# Substitutions in a minibinder against a bacterial DUF1415 protein

How can one small protein cover a surface that is partly acidic and partly oily? Carboxylates are costly to take out of water unless they find polar partners, while hydrocarbon patches need a close fit. A site on a bacterial DUF1415 domain-containing protein poses both problems to a 66-residue minibinder. All structures here are computed, and every binding outcome is judged from those models rather than measured.

Target sequence: MSSDEQIILDTERWLEKAVIGLNLCPFAKAVHVKKQVRYRVSDARNIDVLIEHLIKELELLSDADPGKIEMTLLIHPHVLGDFLAYNDFLEIADSVLEELNLNGIFQIASFHPQYQFEGSKPDDIDNYTNRSPYPTLHLLREDSIDKAVEAFPDADVIVDRNIATLRSMGHAGWKKLWE

Starting binder: MLKLLIKELKKYAIENTGSDDIKIYKLKKGYRFQIGDEIFRFKNNRLEKYNGDRWQQFPFLYFLFF

A model of the two together, with the target as the first chain:
Amino acid sequence: MSSDEQIILDTERWLEKAVIGLNLCPFAKAVHVKKQVRYRVSDARNIDVLIEHLIKELELLSDADPGKIEMTLLIHPHVLGDFLAYNDFLEIADSVLEELNLNGIFQIASFHPQYQFEGSKPDDIDNYTNRSPYPTLHLLREDSIDKAVEAFPDADVIVDRNIATLRSMGHAGWKKLWE
Amino acid sequence: MLKLLIKELKKYAIENTGSDDIKIYKLKKGYRFQIGDEIFRFKNNRLEKYNGDRWQQFPFLYFLFF
Repeated sequence: MSSDEQIILDTERWLEKAVIGLNLCPFAKAVHVKKQVRYRVSDARNIDVLIEHLIKELELLSDADPGKIEMTLLIHPHVLGDFLAYNDFLEIADSVLEELNLNGIFQIASFHPQYQFEGSKPDDIDNYTNRSPYPTLHLLREDSIDKAVEAFPDADVIVDRNIATLRSMGHAGWKKLWE
Repeated sequence: MLKLLIKELKKYAIENTGSDDIKIYKLKKGYRFQIGDEIFRFKNNRLEKYNGDRWQQFPFLYFLFF
């Protein structure tokens, strides 16, 4: 099995056991079961190459039938391993959207093994909503987000529920997901 | 989305300043908010707080495919 195949399997396992298994995103199961999630491993080792791969994946997603590819997980295991550097890169990723005239059509969500929200401690369990096994740029359609917001007009209920789930589970419960 | 964001920021403002007073600035691309001495921006469905060094994602909408 190639390292890319293993990275994709690890990411699918995270999607199944954490995102779907803990019901962190109510839409995740449907797109997963329908095989509408594209997984792409970038071999980029510097930011310039990662930008090139991001552009190519955004163009591919723009041309794709949403019924075939609803979203893309662009996994970049060899660049931006430091979370704060990854966080700073998100502004560059947004600028790529703007330069391609794709702002308002797509957006980019963020996942990272060491994800840390502002004002939290590094090991706060609340950060675990966004802790993927590898650094990942999540390419989303605005239409998908609009449908999600319409289905859940009081989305803070979802946020509060996810926090409660993670806090109830704790770090020990999180570790047990992978056993 | 903006209504939900303002609702959550007002909760935050009450908890941290005792008031729901929020200064709102519409920008060409997104919004800036001020709550006491704290400065936030909202752009491309990402809420960030300035911490003196960088803009870092502030907790808002934790679910993964949103």

Each step alters the parent sequence, meaning the best design so far, and is compared with it.

## Step 1: R54F

Does R54F improve predicted affinity?

Result: No, predicted affinity drops. The binder's loop residue R54 rests against target L84 and forms a salt bridge with target D88. Phenylalanine keeps the L84 contact but cannot pair with a carboxylate, which probably explains the decline. R54 stays.

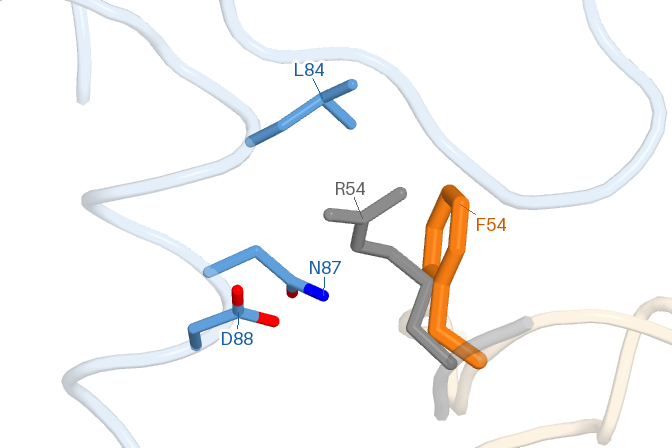
R54F beside target L84, N87 and D88, with the old side chain gray, the new one orange and target residues blue. Dashes in these pictures mark polar contacts in a single prediction; the discussion ignores those that don't recur across predictions.

## Step 2: Y62G

What does Y62G do to modelled affinity?

Result: It raises it. The binder's loop tyrosine leans on target T129, whereas glycine makes no lasting contact. Elsewhere, binder Q57 gains a backbone hydrogen bond to target N87, and binder L61 replaces F63 against target I158. Glycine's flexibility may let the loop settle better. Y62G enters the parent sequence.

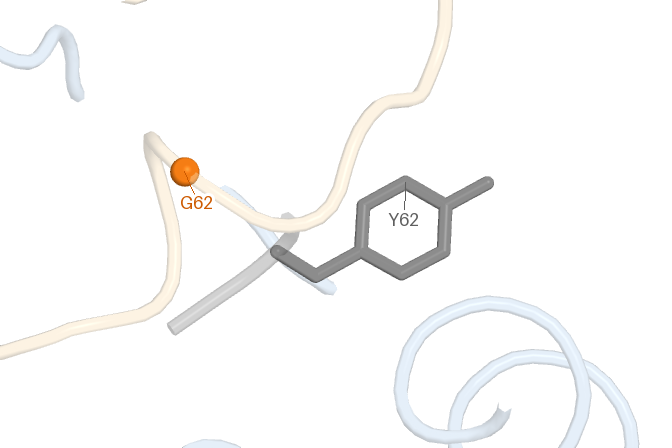
Y62G, with the old binder overlaid on the new pose and no target residue near enough to draw.

## Step 3: N51D+W55Y+Q56L

Is N51D+W55Y+Q56L predicted to be harmful or helpful?

Result: Harmful, apparently. In a binder loop, D51 only grazes target E118, which N51 lay against, and it carries the same charge as that glutamate. On the binder's fifth strand, Y55 keeps the backbone hydrogen bond to target N87, but L56 loses glutamine's bond to the target Q116 backbone. This step cannot apportion blame, and all three are discarded.

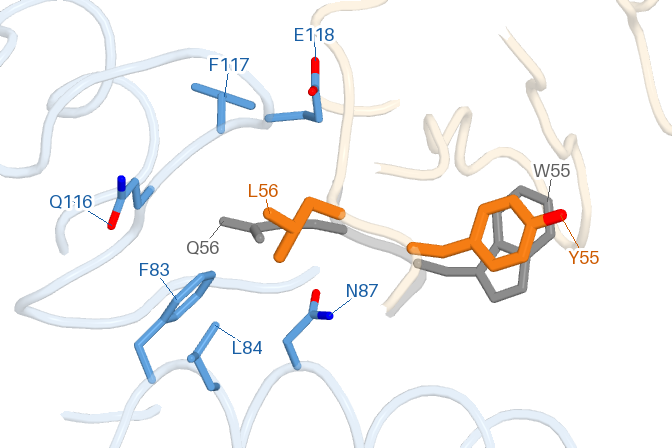
Q56L and W55Y near target F83, L84, N87, Q116, F117 and E118.

## Step 4: W55L

Does W55L reduce the binder's predicted affinity?

Result: Yes, greatly. Binder position 55 loses its backbone hydrogen bond to target N87, the binder moves on the target, and its K49 parts from target E118. Leucine has the same backbone groups as tryptophan, so the effect is presumably indirect: the ring may support the strand's shape. W55 stays.

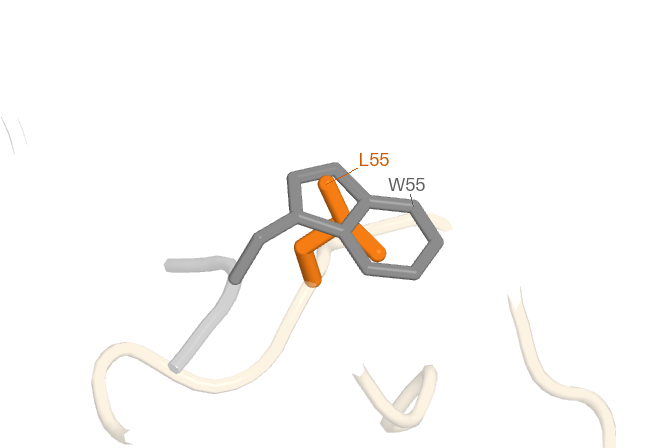
W55L, with no target residue near enough to draw.

## Step 5: L61R

Compared with the parent sequence, does L61R improve modelled binding?

Result: No, modelled binding declines. The binder's loop residue L61 touches target A155 and I158. Arginine hydrogen-bonds to the A155 backbone and reaches target D156, but abandons I158 and forms no salt bridge. Hydrophobic contact seems more useful here, and the substitution is dropped.

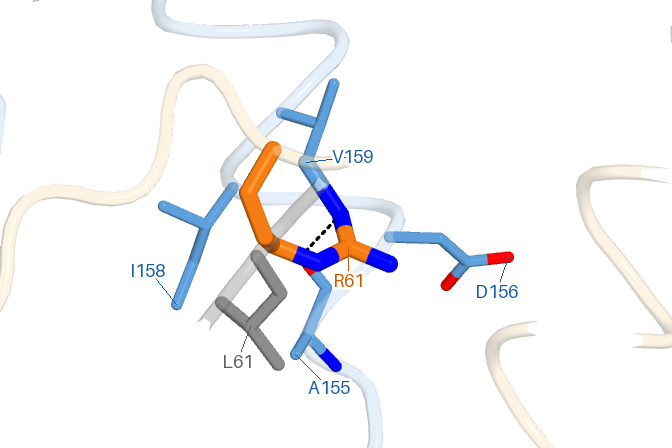
L61R beside target A155, D156, I158 and V159.

## Step 6: R54L

Is R54L a gain or a loss for predicted binding?

Result: Seemingly a large loss. Leucine in this binder loop holds neither target L84 nor D88, and binder Q57 loses contacts with target N87 and F117. It appears to lack both arginine's reach and its charge. R54 stays.

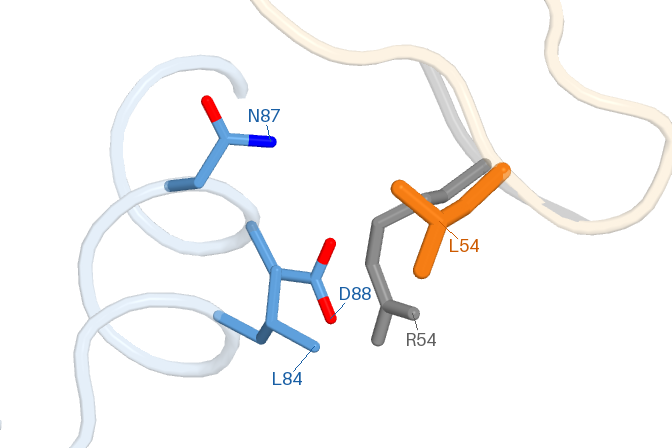
R54L near target L84, N87 and D88.

## Step 7: R54Q

Does R54Q improve computed affinity?

Result: No, computed affinity drops sharply. Glutamine hydrogen-bonds to target D88 but gives up the salt bridge and the contact with target L84. Of the three replacements, only phenylalanine keeps L84, and it suffers least. Arginine probably suits this spot because its long chain covers the leucine while its tip pairs with the aspartate, and it is retained.

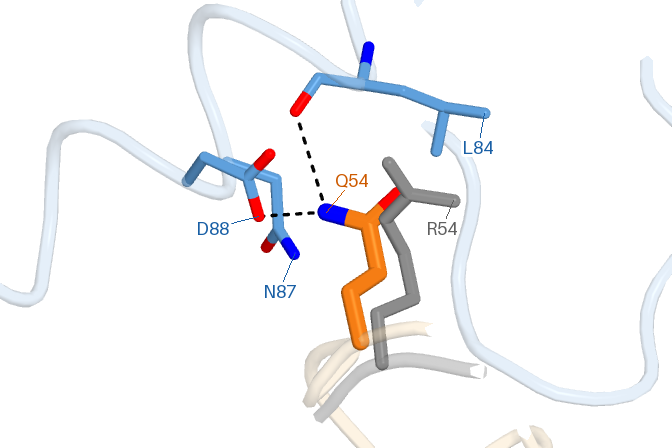
R54Q near target L84, N87 and D88.

## Step 8: Q56F

What does Q56F do to predicted affinity?

Result: It lowers it. The binder's strand residue Q56 lies against target E118 and hydrogen-bonds to the target Q116 backbone. Phenylalanine trades that bond for contact with target F83 and L84, while binder Q57 loses its backbone bond to target N87. The ring may unsettle the strand despite its added contacts. It is not kept.

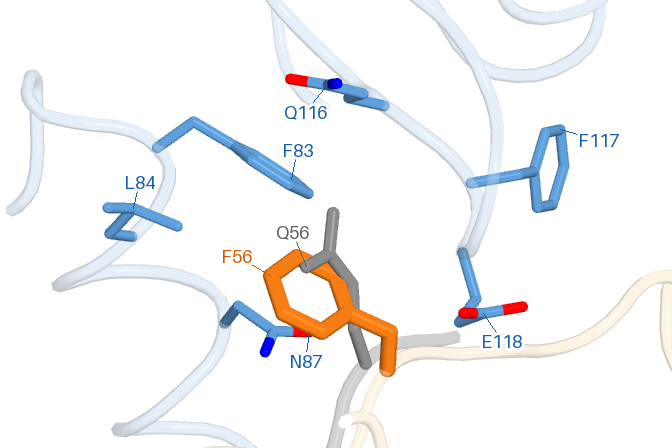
Q56F among target F83, L84, N87, Q116, F117 and E118.

## Step 9: F63E

Is F63E expected to be harmful or helpful?

Result: Helpful, apparently. The binder's loop phenylalanine sits against target F117 and N130. Glutamate instead lies along target A109 and hydrogen-bonds to both the backbone and side chain of target S110, while its own backbone bonds to N130. Even on an acidic target, a carboxylate can evidently fit where hydrogen-bond donors await it. F63E joins the parent sequence.

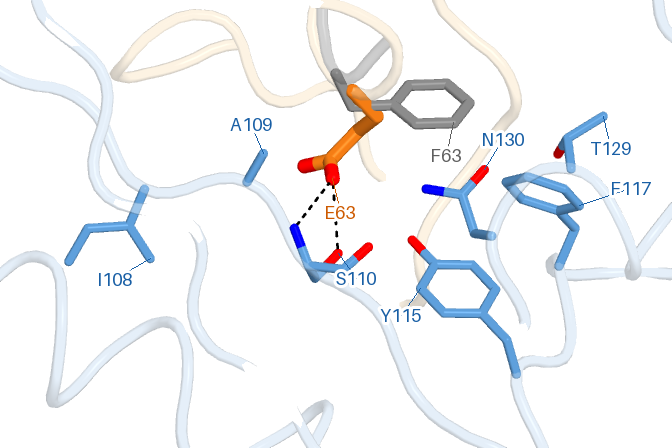
F63E among target I108, A109, S110, Y115, F117, T129 and N130.

## Step 10: Q56L

Does Q56L alone reduce modelled affinity?

Result: Yes, it reduces it. Leucine still touches target E118 but cannot hydrogen-bond to target Q116. As with phenylalanine, neighbouring binder Q57 loses its backbone bond to target N87, suggesting that position 56 influences how the strand sits. The substitution is dropped.

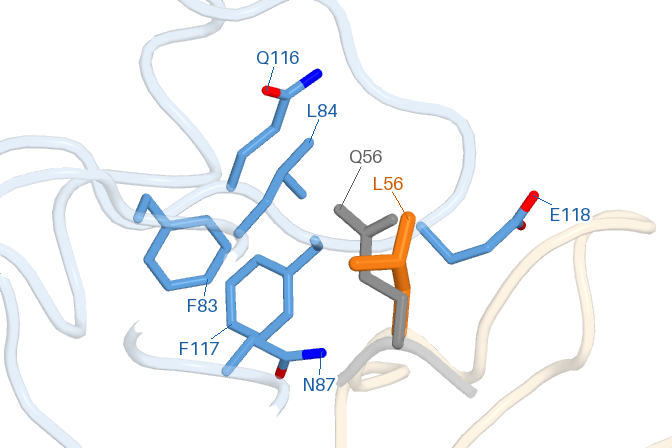
Q56L among target F83, L84, N87, Q116, F117 and E118.

## Step 11: N51Y+Q57F+L64I

Relative to the parent sequence, does N51Y+Q57F+L64I improve predicted binding?

Result: No, predicted binding declines steeply. On the binder's fifth strand, F57 keeps target L90 and the backbone bond to target N87, but loses the side-chain bond to N87, contact with target Y115 and backbone pairing with target E118. In the binder's loops, Y51 leaves E118, while I64 adds target A155 and I158 to its V159 contact. The whole binder repositions. Losing glutamine's network is a plausible cause, but no substitution is tested alone, and none is kept.

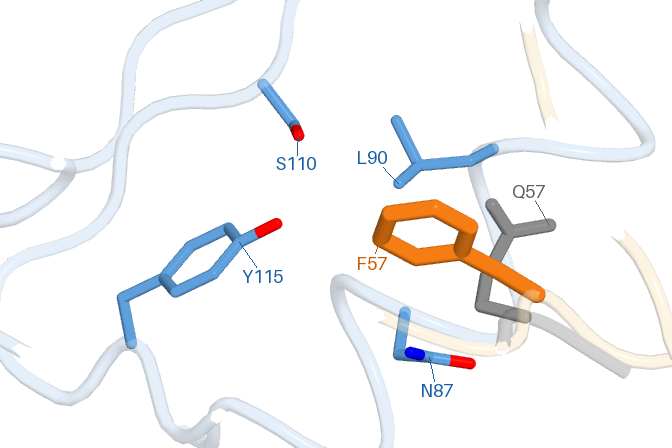
Q57F near target N87, L90, S110 and Y115, with the old binder overlaid on the new pose.

## Step 12: L61V

Is L61V a gain or a loss for modelled binding?

Result: Seemingly a gain. Valine releases target A155 but keeps target I158, the contact arginine lost. The binder's helix picks up contacts, with L4 meeting A155 and K11 forming a salt bridge to target D156, although a few hydrogen bonds vanish elsewhere. A smaller hydrophobic residue may leave the helix more room. L61V is carried forward.

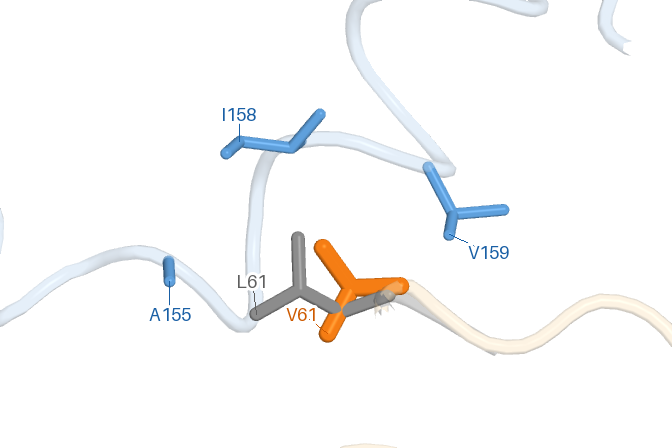
L61V beside target A155, I158 and V159.

## Step 13: F65P

Does F65P improve predicted affinity?

Result: No, predicted affinity plunges. Near the binder's C terminus, F65 nestles among target F27, I145, A148 and V149. Proline holds none of them, and the binder's helix loses contacts with V149 and target D156. Removing a large hydrophobic anchor and constraining the backbone probably both contribute. F65 stays.

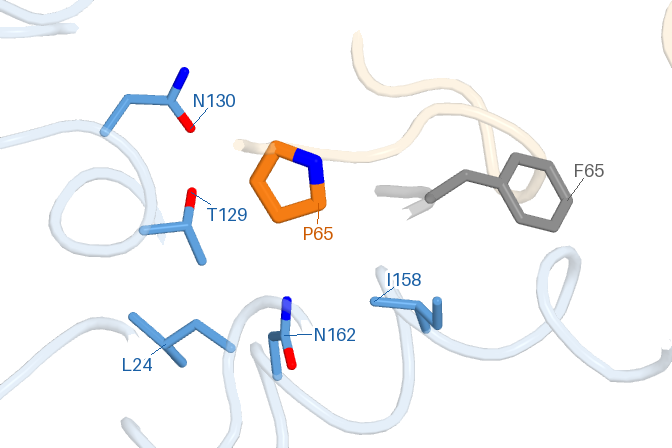
F65P near target L24, T129, N130, I158 and N162, with the old binder overlaid on the new pose.

## Step 14: L64N

What does L64N do to computed affinity?

Result: It leaves it about unchanged. This binder loop position exchanges hydrophobic contact with target V159 for a hydrogen bond to target N130. The two seem to be of similar worth, and the parent sequence keeps L64.

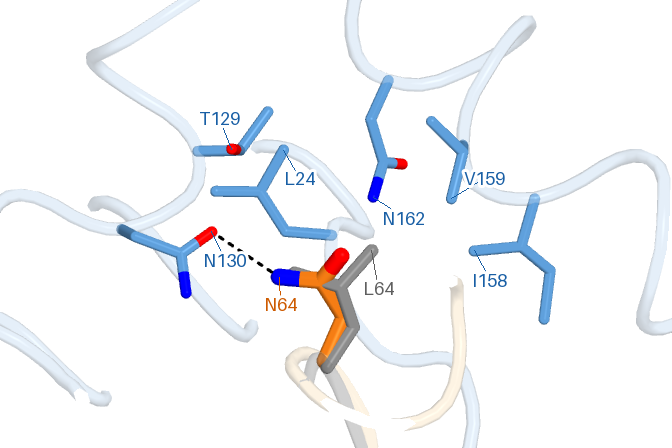
L64N among target L24, T129, N130, I158, V159 and N162.

## Step 15: W55F

Is W55F predicted to be harmful or helpful?

Result: Neither, apparently. Phenylalanine preserves the binder's backbone hydrogen bond to target N87, as tyrosine does in step 3 and leucine does not. An aromatic ring may be enough to support this strand. With no clear gain, W55 stays.

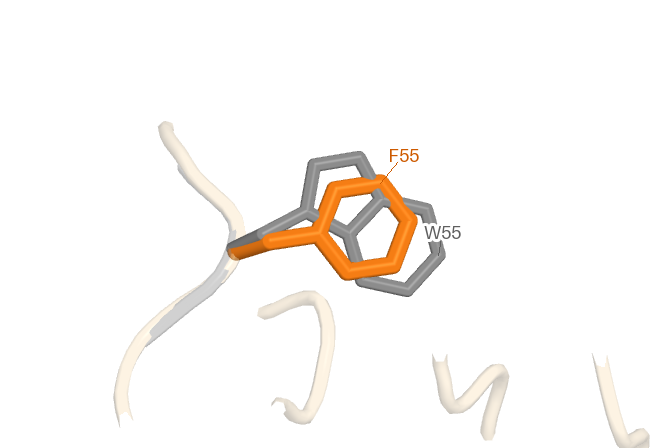
W55F, with no target residue near enough to draw.

## Step 16: E63Y

Does E63Y reduce predicted affinity?

Result: Yes, it reduces it. Tyrosine turns to target F117, as the original phenylalanine did, and forfeits target A109 and the hydrogen bonds to target S110. Both comparisons suggest that these bonds outweigh aromatic contact at this binder position. E63 stays.

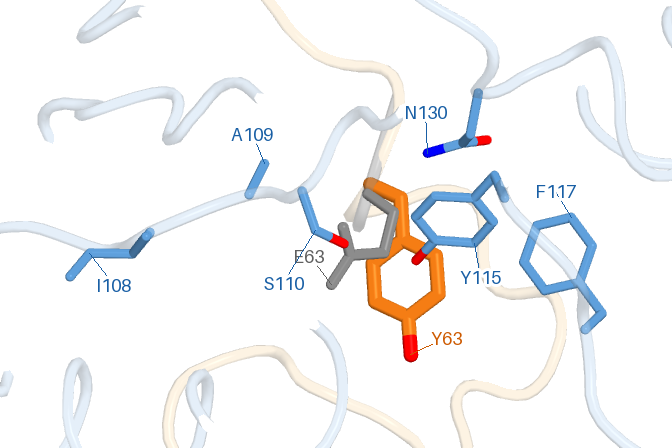
E63Y among target I108, A109, S110, Y115, F117 and N130.

## Step 17: E48Q+D53E+Q56I

Compared with the parent sequence, does E48Q+D53E+Q56I improve modelled binding?

Result: Yes, modelled binding improves. Q48, on the binder's fourth strand, just brushes target N87, and loop position 53 has no persistent target contact before or after. Binder I56 keeps target E118 but loses target F117 and the bond to target Q116, so that bond is not indispensable. Binder E63 and F65 regain backbone bonds to target N130 and H138, respectively.

The contacts do not clearly explain the gain. Removing a negative charge near an acidic surface could help, as could isoleucine's preference for strands, but neither is isolated. All three substitutions are carried forward.

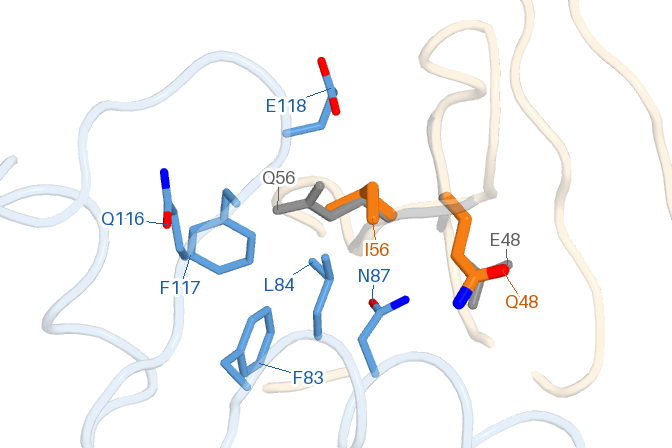
Q56I and E48Q near target F83, L84, N87, Q116, F117 and E118.

## Step 18: K11R

Is K11R a gain or a loss for predicted binding?

Result: Seemingly a wash. From the binder's helix, either residue forms salt bridges with target D156 and D160 and hydrogen-bonds to the D156 backbone. Binder K7 loses its own bridge to D156, with no clear net effect. Either positive side chain appears to serve, and K11 stays.

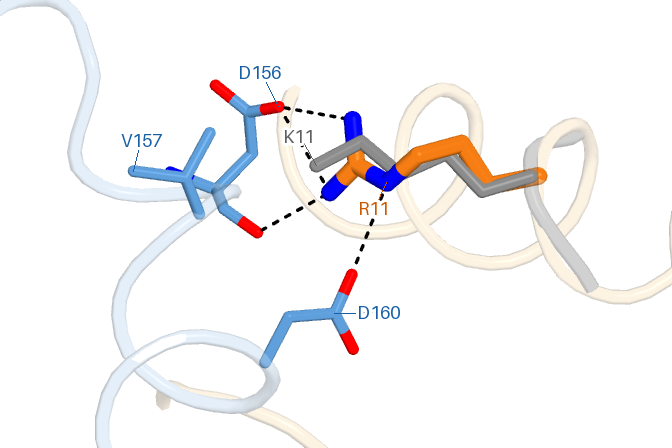
K11R beside target D156, V157 and D160.

## The design with E48Q+D53E+Q56I+L61V+Y62G+F63E

The best design comes from step 17. It is predicted to bind far better than the starting binder, and its interface is modelled with confidence.

Final binder: MLKLLIKELKKYAIENTGSDDIKIYKLKKGYRFQIGDEIFRFKNNRLQKYNGERWIQFPFVGELFF

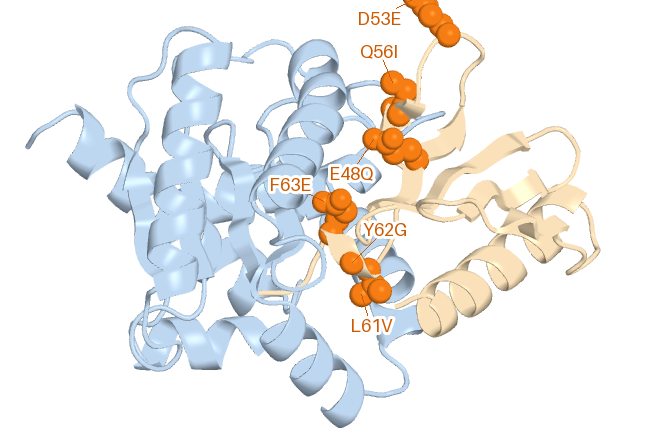
The whole final complex, with the target pale blue, the binder pale orange and side chains that differ from the start as orange spheres.

## What this target wants from a binder

The predictions favor positive side chains facing the target's acids. Binder position 54 does best as arginine, spanning target L84 and D88, while position 11 accepts lysine or arginine opposite target D156 and D160. Binder K7, K29, R41, K43 and R46 add salt bridges in the model, though none is varied.

Along the binder's fifth strand, the models favor tryptophan or phenylalanine at 55. Glutamine at 57 ties together target N87, S110, Y115 and E118, although it is never replaced alone. Isoleucine at 56 succeeds as part of a combination, whereas leucine and phenylalanine each fall short of glutamine.

In the binder's tail, the predictions favor a small hydrophobic residue at 61 against target I158, glycine at 62, and glutamate at 63 bonding to target S110. Position 64 tolerates leucine or asparagine. Binder F65 covers the patch around target F27 and I145, and the untested F66 sits among hydrophobic target residues including W14, V19 and F111.

The modelled outcomes argue against phenylalanine, leucine or glutamine at binder position 54, leucine at 55, arginine at 61, aromatic rings at 63 and proline at 65. They favor matching each side chain to its immediate neighbours over simply adding bulk or positive charge.